Interviewer: The target is the LPS-assembly lipoprotein LptE from Candidatus Pelagibacterales: MKKFLLIFAFILTSCGYQPIYVNKSLNTLEFAKINIDGDREINRKIINSLSFKENEFNDTLNNLLIKSSYEIQETSKNSKGQVQSYRSIITVKLIINNNRETILNKNFLKDFSYANKDNKFELVQYQNDIKNNLINKIIEDIVLFINLQ

The starting design is an 89-residue minibinder: SIKFIAVVIHAAEKMINRAEKNQPLSKNKLRRIQHLLKRLQKRVKKLEKEVRKSSASSKEKKRQLRELKKMKKKIKRLMKKVKKLLKQQ

Predicted structure:
């Protein structure tokens, strides 16, 4: 009896996530308002790549909030205290709401770990390339999340 | 718009190619991709109609229709890949 109650509680709390927002017509998505927070480059690339449109004239449209972050962590050091490796991390949160409730709240995370470079100019260029790659992977995930159902 | 559809096709292509090489997908996921590809096919046909009816110049219409024709060919190829992956299950 106690094991049955625990299983029943899991069933009640585990209401399987289903996408609330479905783009059945595969049209460009419009929002009454698009708000961004965090990394401007990441947010701009997401909006442009997905062709999100803002249309304040139609008050039946939902609102979009994009929250992004970009972080570089030092992940190891040698015996002299010099950084040996890094981890670049991009997170993006998509929030779609209307005046009454949050319809969608989805997080996306991509990261990549890599060794330091002796030349700082080469390191910065490599980090920029990694950032761009991670942004593209996030965009792919968002595209499929919105359109796959 | 044509640009948006290209982005969706590209994302689907990347997922299918990864599934072929080293990242197998569940049967349910493959069926969802198959449905997406069918929806893309219908959307491209609708875009072709819209382009033919548009007020764009003859030169611009030719460019857009050529791009849509390339998309149709890519969608057909991707549908064959998904069908093959589903049979391998």
């Amino acid at each position: 009896m106690k094991k049955f109650l625990l299983i029943f509680a899991f069933i009640l709390t585990s209401c399987g996530y289903q996408p609330i927002y479905v783009n059945k017509s595969l049209n460009t998505l419009e929002f009454a308002k698009i708000n961004i927070d965090g990394d401007r480059e990441i947010n701009r690339k997401i909006i442009n790549s997905l062709s999100f449109k803002e249309n304040e004239f139609n008050d039946t449209l939902n609102n979009l909030l994009i929250k992004s972050s970009y972080e570089i962590q030092e992940t190891s050091k040698n015996s002299k205290g010099q950084v040996q490796s890094y981890r670049s991390i991009i997170t993006v949160k998509l929030i779609i709401n209307n005046n009454r409730e949050t319809i969608l709240n989805k997080n996306f995370l991509k990261d990549f770990s890599y060794a330091n470079k002796d030349n700082k100019f080469e390191l910065v260029q490599y980090q920029n390339d990694i950032k761009n790659n991670l942004i593209n992977k996030i965009i792919e995930d968002i595209v499929l999340f919105i359109n796959l159902q | 718009s044509i640009k948006f559809i290209a982005v969706v096709i590209h994302a689907a292509e990347k997922m299918i190619n990864r599934a072929e090489k080293n990242q197998p997908l569940s049967k349910n996921k493959l069926r969802r991709i198959q449905h997406l590809l069918k929806r893309l096919q219908k959307r491209v046909k609708k875009l072709e109609k819209e382009v033919r009816k548009s007020s764009a110049s003859s030169k611009e219409k030719k460019r857009q229709l050529r791009e849509l024709k390339k998309m149709k060919k890519k969608i057909k190829r991707l549908m064959k890949k998904v069908k093959k992956l589903l049979k391998q299950q």

How does it sit?

Designer: On the binder's first helix, Phe4 and Ile5 meet target Leu26, while Val7, Val8, Ala11 and Met15 cover target Val143 and Leu144. Binder Lys14 and Arg18 form salt bridges with target Glu140. The second helix lays Leu36, Leu40 and Arg43 against target Leu26, and its Arg32 and Arg39 hydrogen-bond to the target's backbone. All structures and effects on binding here are computed, not measured.

Interviewer: What's the effect of Ala11→Val in the binder?

Designer: Positive, by prediction, so this mutant becomes the parent. Alanine touches target Val143 and Leu144; valine meets Glu140 and Val143. The pose shifts, bringing binder Phe4 to target Leu29 and binder Val7 to target Leu50, so the gain may come from repositioning.

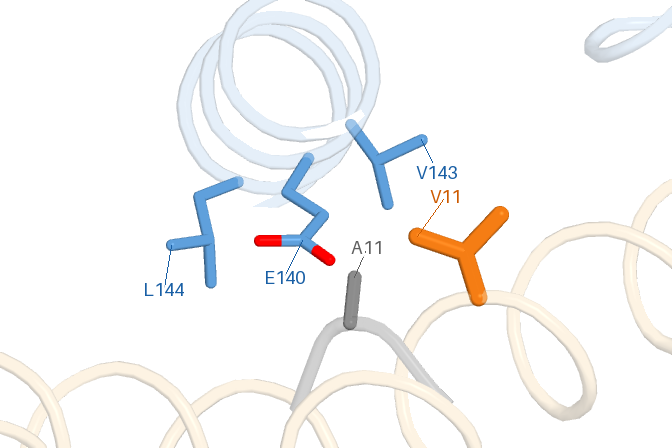
Ala11→Val, with the old side chain gray, the new one orange, and target Glu140, Val143 and Leu144 blue. In every panel, a dashed line is a polar contact in that particular model; only those that persist from model to model count as bonds in the text.

Interviewer: Is binding better after Phe4→Thr, Met15→Arg and Ile33→Met, or not?

Designer: Not. It's predicted to be far worse. Position 4 trades target Leu29 and Asn147 for Asn27, arginine brings charge against target Leu144, and methionine reaches target Leu148. Binder Arg18 also loses its salt bridge. Removing the aromatic ring may hurt, but no substitution is isolated.

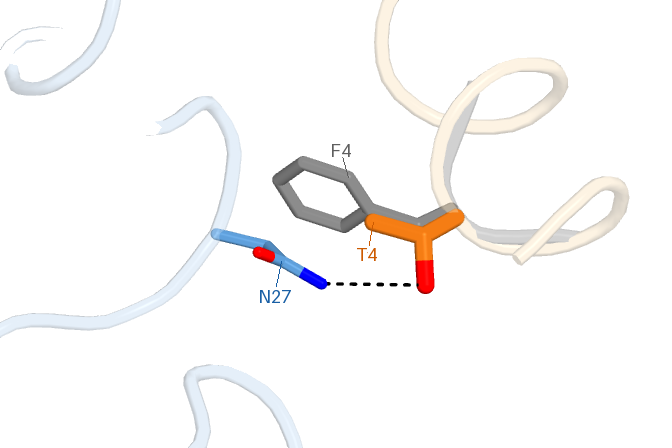
Phe4→Thr near target Asn27, with the old binder laid onto the new pose.

Interviewer: Are Val7→Glu, Lys29→Phe and Arg43→Met bad news for binding?

Designer: Yes, very bad in the model, which finds no reliable pose. In the parent, Val7 touches target Leu50, Lys29 pairs with target Asp141, and Arg43 has no stable partner. Putting a carboxylate into a hydrophobic contact is one plausible cost.

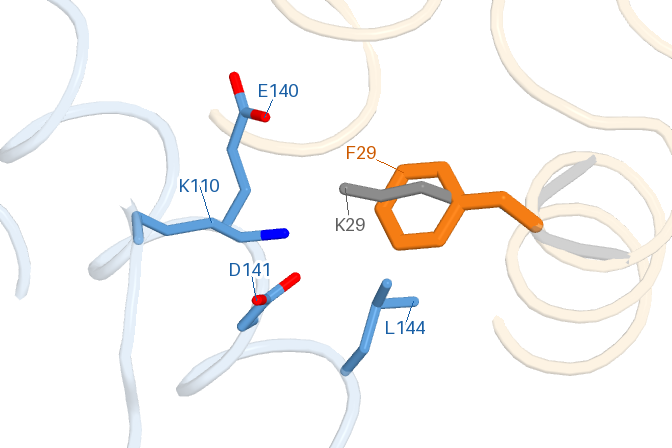
Lys29→Phe laid onto the parent's pose, with target Lys110, Glu140, Asp141 and Leu144.

Interviewer: How do Phe4→Tyr, Val7→Leu and Ile75→Val change affinity?

Designer: They're predicted to raise it, and all three carry forward. Tyrosine keeps a ring, now against target Asn27 and Leu50, and adds hydrogen bonds to target Asn23 and Asn147. As the pose shifts, position 7 moves from target Leu50 to Val143. Position 75, on the third helix, makes no lasting contact, so the other two seem likelier contributors.

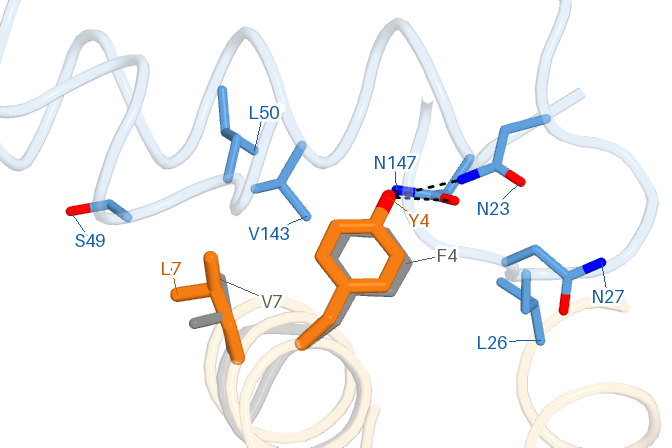
Phe4→Tyr and Val7→Leu near target Asn23, Asn27, Leu50, Val143 and Asn147, with the old binder laid onto the new pose.

Interviewer: What's the effect of Val8→Leu, Lys14→Glu and Ile33→Glu?

Designer: Strongly negative, as computed, with no dependable placement. The parent's Val8 fits against target Val143 and Asn147, and its Ile33 grazes target Leu148. Reversing binder Lys14's charge could turn attraction to target Glu140 into repulsion, though the larger leucine might also crowd its site.

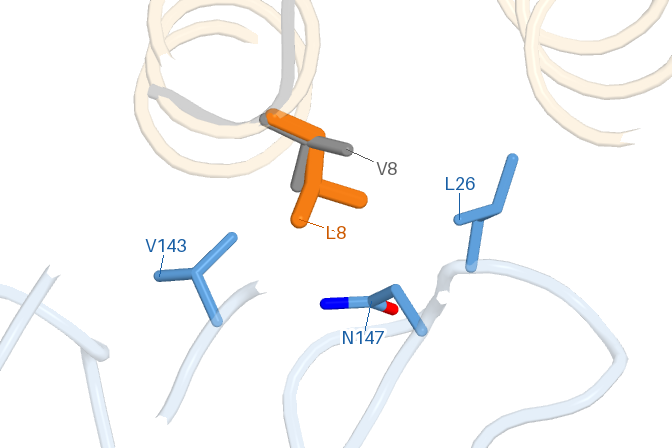
Val8→Leu laid onto the parent's pose, with target Leu26, Val143 and Asn147.

Interviewer: Is binding better after Lys14→Arg alone?

Designer: Not better; predicted to be about unchanged, so lysine stays. Both side chains lie against target Glu140 and form the salt bridge, suggesting that either positive group serves.

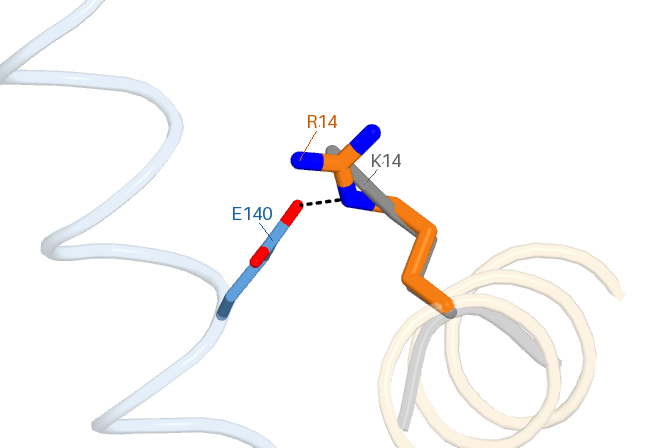
Lys14→Arg beside target Glu140.

Interviewer: Are Tyr4→Ile, Lys14→Arg, Ile33→Met and Leu40→Glu bad news?

Designer: Yes, predicted binding is far worse, and the pose is uncertain. Arginine at 14 is tolerated alone, which points to the others. Isoleucine cannot make tyrosine's side-chain hydrogen bonds, and glutamate puts charge where binder Leu40 covers target Leu26.

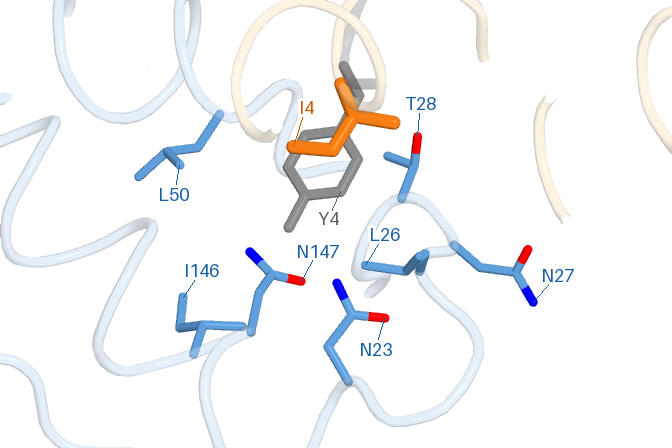
Tyr4→Ile laid onto the parent's pose, with target Asn23, Asn27, Leu50 and Asn147.

Interviewer: How does Arg43→Lys change affinity?

Designer: It's expected to leave it about the same, and the parent stays. Lysine preserves both the contact with target Leu26 and the hydrogen bond to target Asn27, as suits another long chain with a donor at its tip.

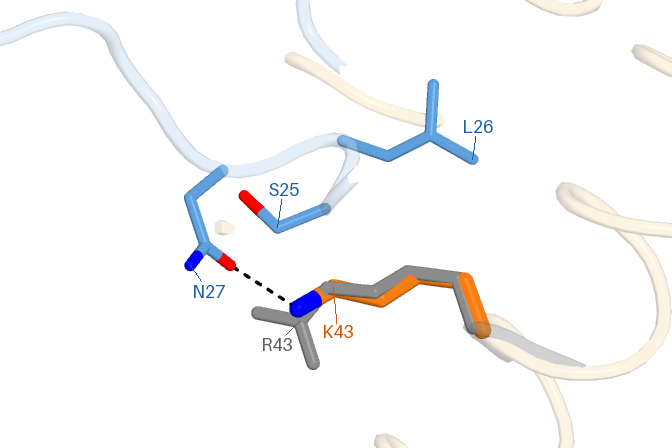
Arg43→Lys beside target Ser25, Leu26 and Asn27.

Interviewer: What's the effect of Leu7→Gln, Arg39→Tyr and Arg43→Met?

Designer: Sharply negative in the prediction. The binder sits differently: position 7 leaves target Val143 for Ile20, tyrosine lands on target Val143 and Leu144, and methionine on target Glu140. Binder Arg39's hydrogen bonds to the backbone of target Asn23, Lys24 and Asn147 are gone; they may help set the parent's orientation.

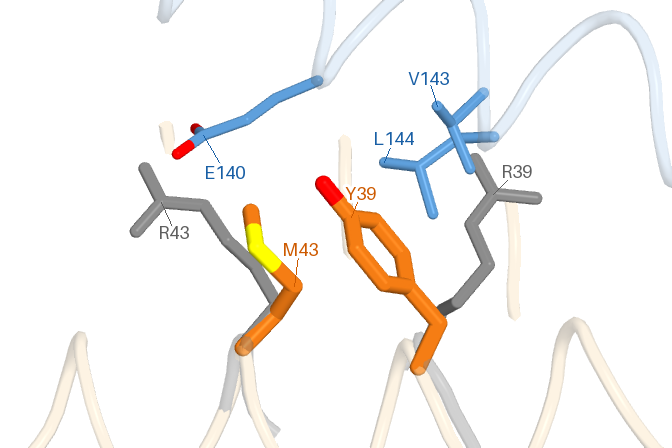
Arg39→Tyr and Arg43→Met near target Glu140, Val143 and Leu144, with the old binder laid onto the new pose.

Interviewer: Is binding better after Arg32→Phe, or not?

Designer: Not. It's modelled as far worse, and this substitution alone leaves no convincing pose. Arginine lies along target Leu148 and Gln149 and hydrogen-bonds to the latter's backbone. Phenylalanine cannot donate that bond, and its rigid ring may fit the target's chain end poorly.

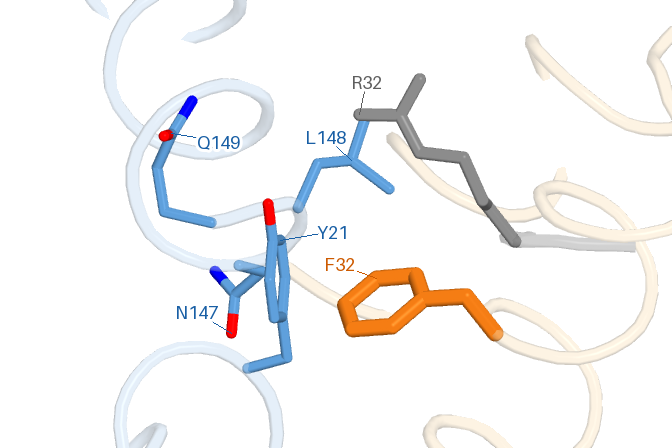
Arg32→Phe with target Tyr21, Asn147, Leu148 and Gln149.

Interviewer: Are Leu7→Asn, Val8→Trp, Arg32→Val and Arg39→Tyr bad news?

Designer: Yes, the predicted loss is large, with no settled pose. Both arginines that bond to the target's backbone disappear. Meanwhile, the hydrophobic side chains on target Val143 give way to a polar one and a very bulky one. Any of these could contribute.

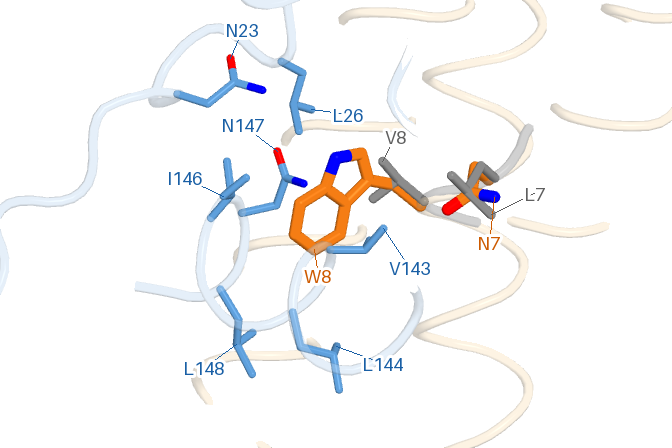
Val8→Trp and Leu7→Asn laid onto the parent's pose, with target Leu26, Val143, Leu144 and Asn147.

Interviewer: How do Val8→Leu, Lys14→Leu and Leu40→Phe change affinity?

Designer: They're predicted to lower it greatly, leaving the placement unresolved. Leucine at 14 cannot form a salt bridge with target Glu140, and the larger residues at 8 and 40 may overfill the space by target Val143 and Leu26.

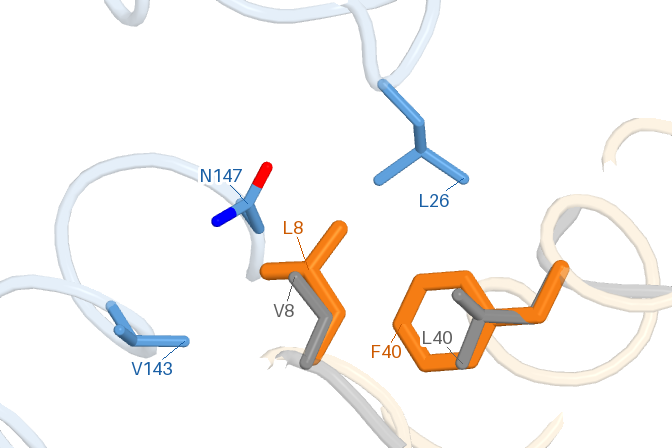
Val8→Leu and Leu40→Phe laid onto the parent's pose, with target Leu26, Val143 and Asn147.

Interviewer: What's the effect of Val11→Lys, Met15→Ile and Leu36→Tyr?

Designer: Very negative, by prediction, and no trustworthy pose emerges. The parent's Val11 and Met15 both rest on target Leu144, and its Leu36 on target Asn147 and Leu148. A long charged lysine or a broad tyrosine may disrupt that close fit.

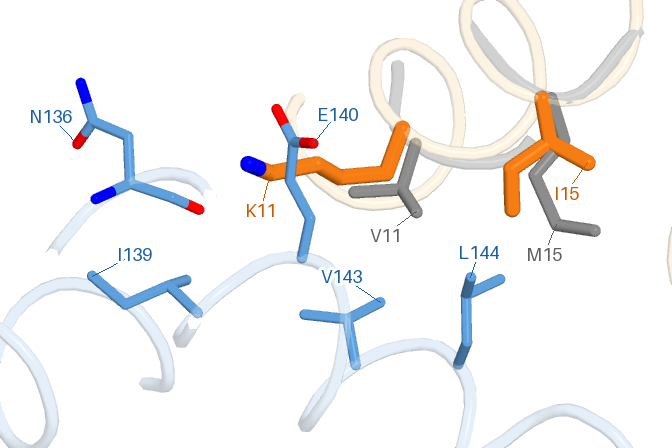
Val11→Lys and Met15→Ile laid onto the parent's pose, with target Glu140, Val143 and Leu144.

Interviewer: Is binding better after Val11→Ala, Lys29→Met, Ile33→Val and Arg43→Lys?

Designer: Better, yes, as modelled, and this mutant becomes the parent. Positions 11 and 8 let go of target Val143, but binder Tyr4 reaches it, binder Leu7 gains target Ile139, and binder His10 hydrogen-bonds to target Glu140. Positions 29 and 33 still only brush target Leu148, and 43 keeps its contacts. Valine's earlier advantage may depend on its neighbours, though alanine's own effect isn't separated here.

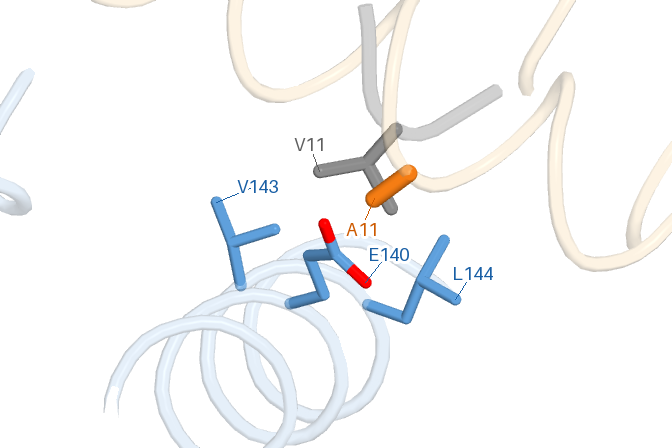
Val11→Ala beside target Glu140, Val143 and Leu144.

Interviewer: Are Val8→Leu, Ala11→Tyr, Arg32→Met and Val33→Phe bad news?

Designer: Yes, computed binding falls steeply, with no clear pose. Tyrosine may be too large for alanine's place against target Glu140 and Leu144. Positions 8 and 33 also grow, and methionine cannot replace arginine's hydrogen bond to target Gln149.

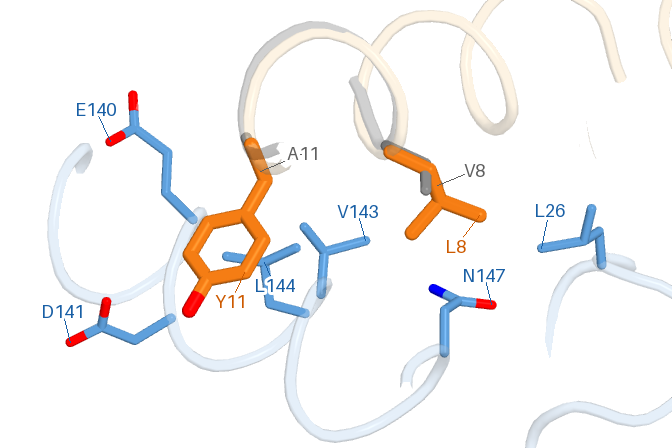
Ala11→Tyr and Val8→Leu laid onto the parent's pose, with target Glu140, Val143, Leu144 and Asn147.

Interviewer: How do His10→Arg, Ala12→Val, Arg32→Lys and Arg66→Lys change affinity?

Designer: They're predicted to leave it roughly unchanged, so none is kept. Position 10 swaps its hydrogen bond to target Glu140 for a salt bridge, while 32 loses its bond to target Gln149; these may offset each other. Position 12 only skims target Leu144, and 66 has no consistent contact.

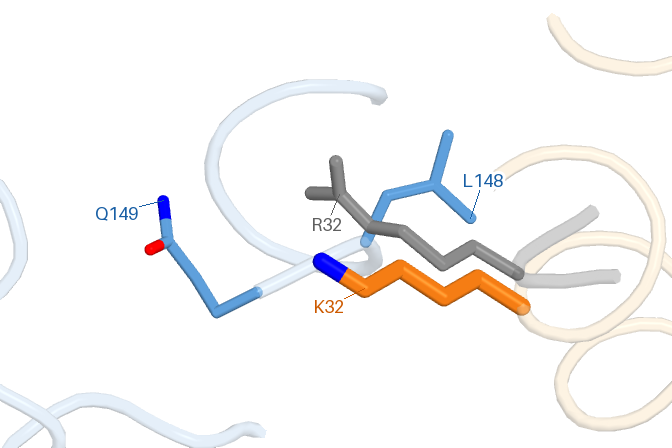
Arg32→Lys beside target Leu148 and Gln149.

Interviewer: Which design is best overall?

Designer: The current parent, with a confident modelled interface and far better predicted binding than the start. It carries Phe4→Tyr, Val7→Leu, Lys29→Met, Ile33→Val, Arg43→Lys and Ile75→Val: SIKYIALVIHAAEKMINRAEKNQPLSKNMLRRVQHLLKRLQKKVKKLEKEVRKSSASSKEKKRQLRELKKMKKKVKRLMKKVKKLLKQQ

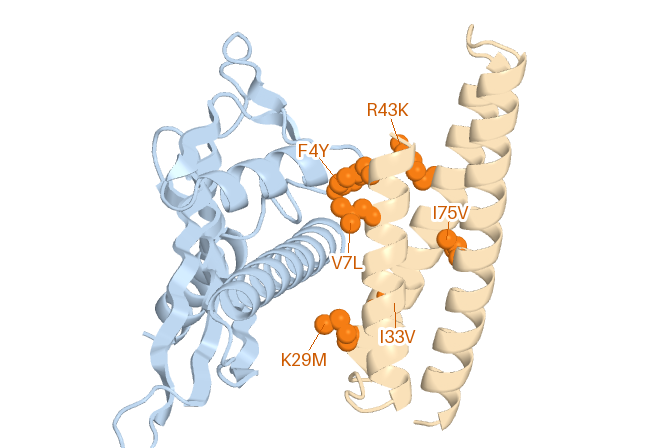
The final complex, with the target pale blue, the binder pale orange and side chains that differ from the start as orange spheres.

Interviewer: What does this target want from a binder?

Designer: On the first helix, the predictions favor tyrosine at 4 for both packing and hydrogen bonding, leucine at 7 against target Ile139 and Val143, and methionine at 15 on target Leu144. They favor small residues at 8 and 11, with a hydrogen-bond donor at 10 and lysine or arginine at 14 facing target Glu140.

On the second helix, they favor arginines at 32 and 39 for the target's backbone, leucines at 36 and 40, and lysine or arginine at 43. Lysine at 32 is tolerated in one combination, but phenylalanine there is the clearest thing to avoid. Charge on the hydrophobic face, extra bulk at 8 or 11, and loss of the positive charge at 14 also look unfavorable, though that evidence comes from combined substitutions.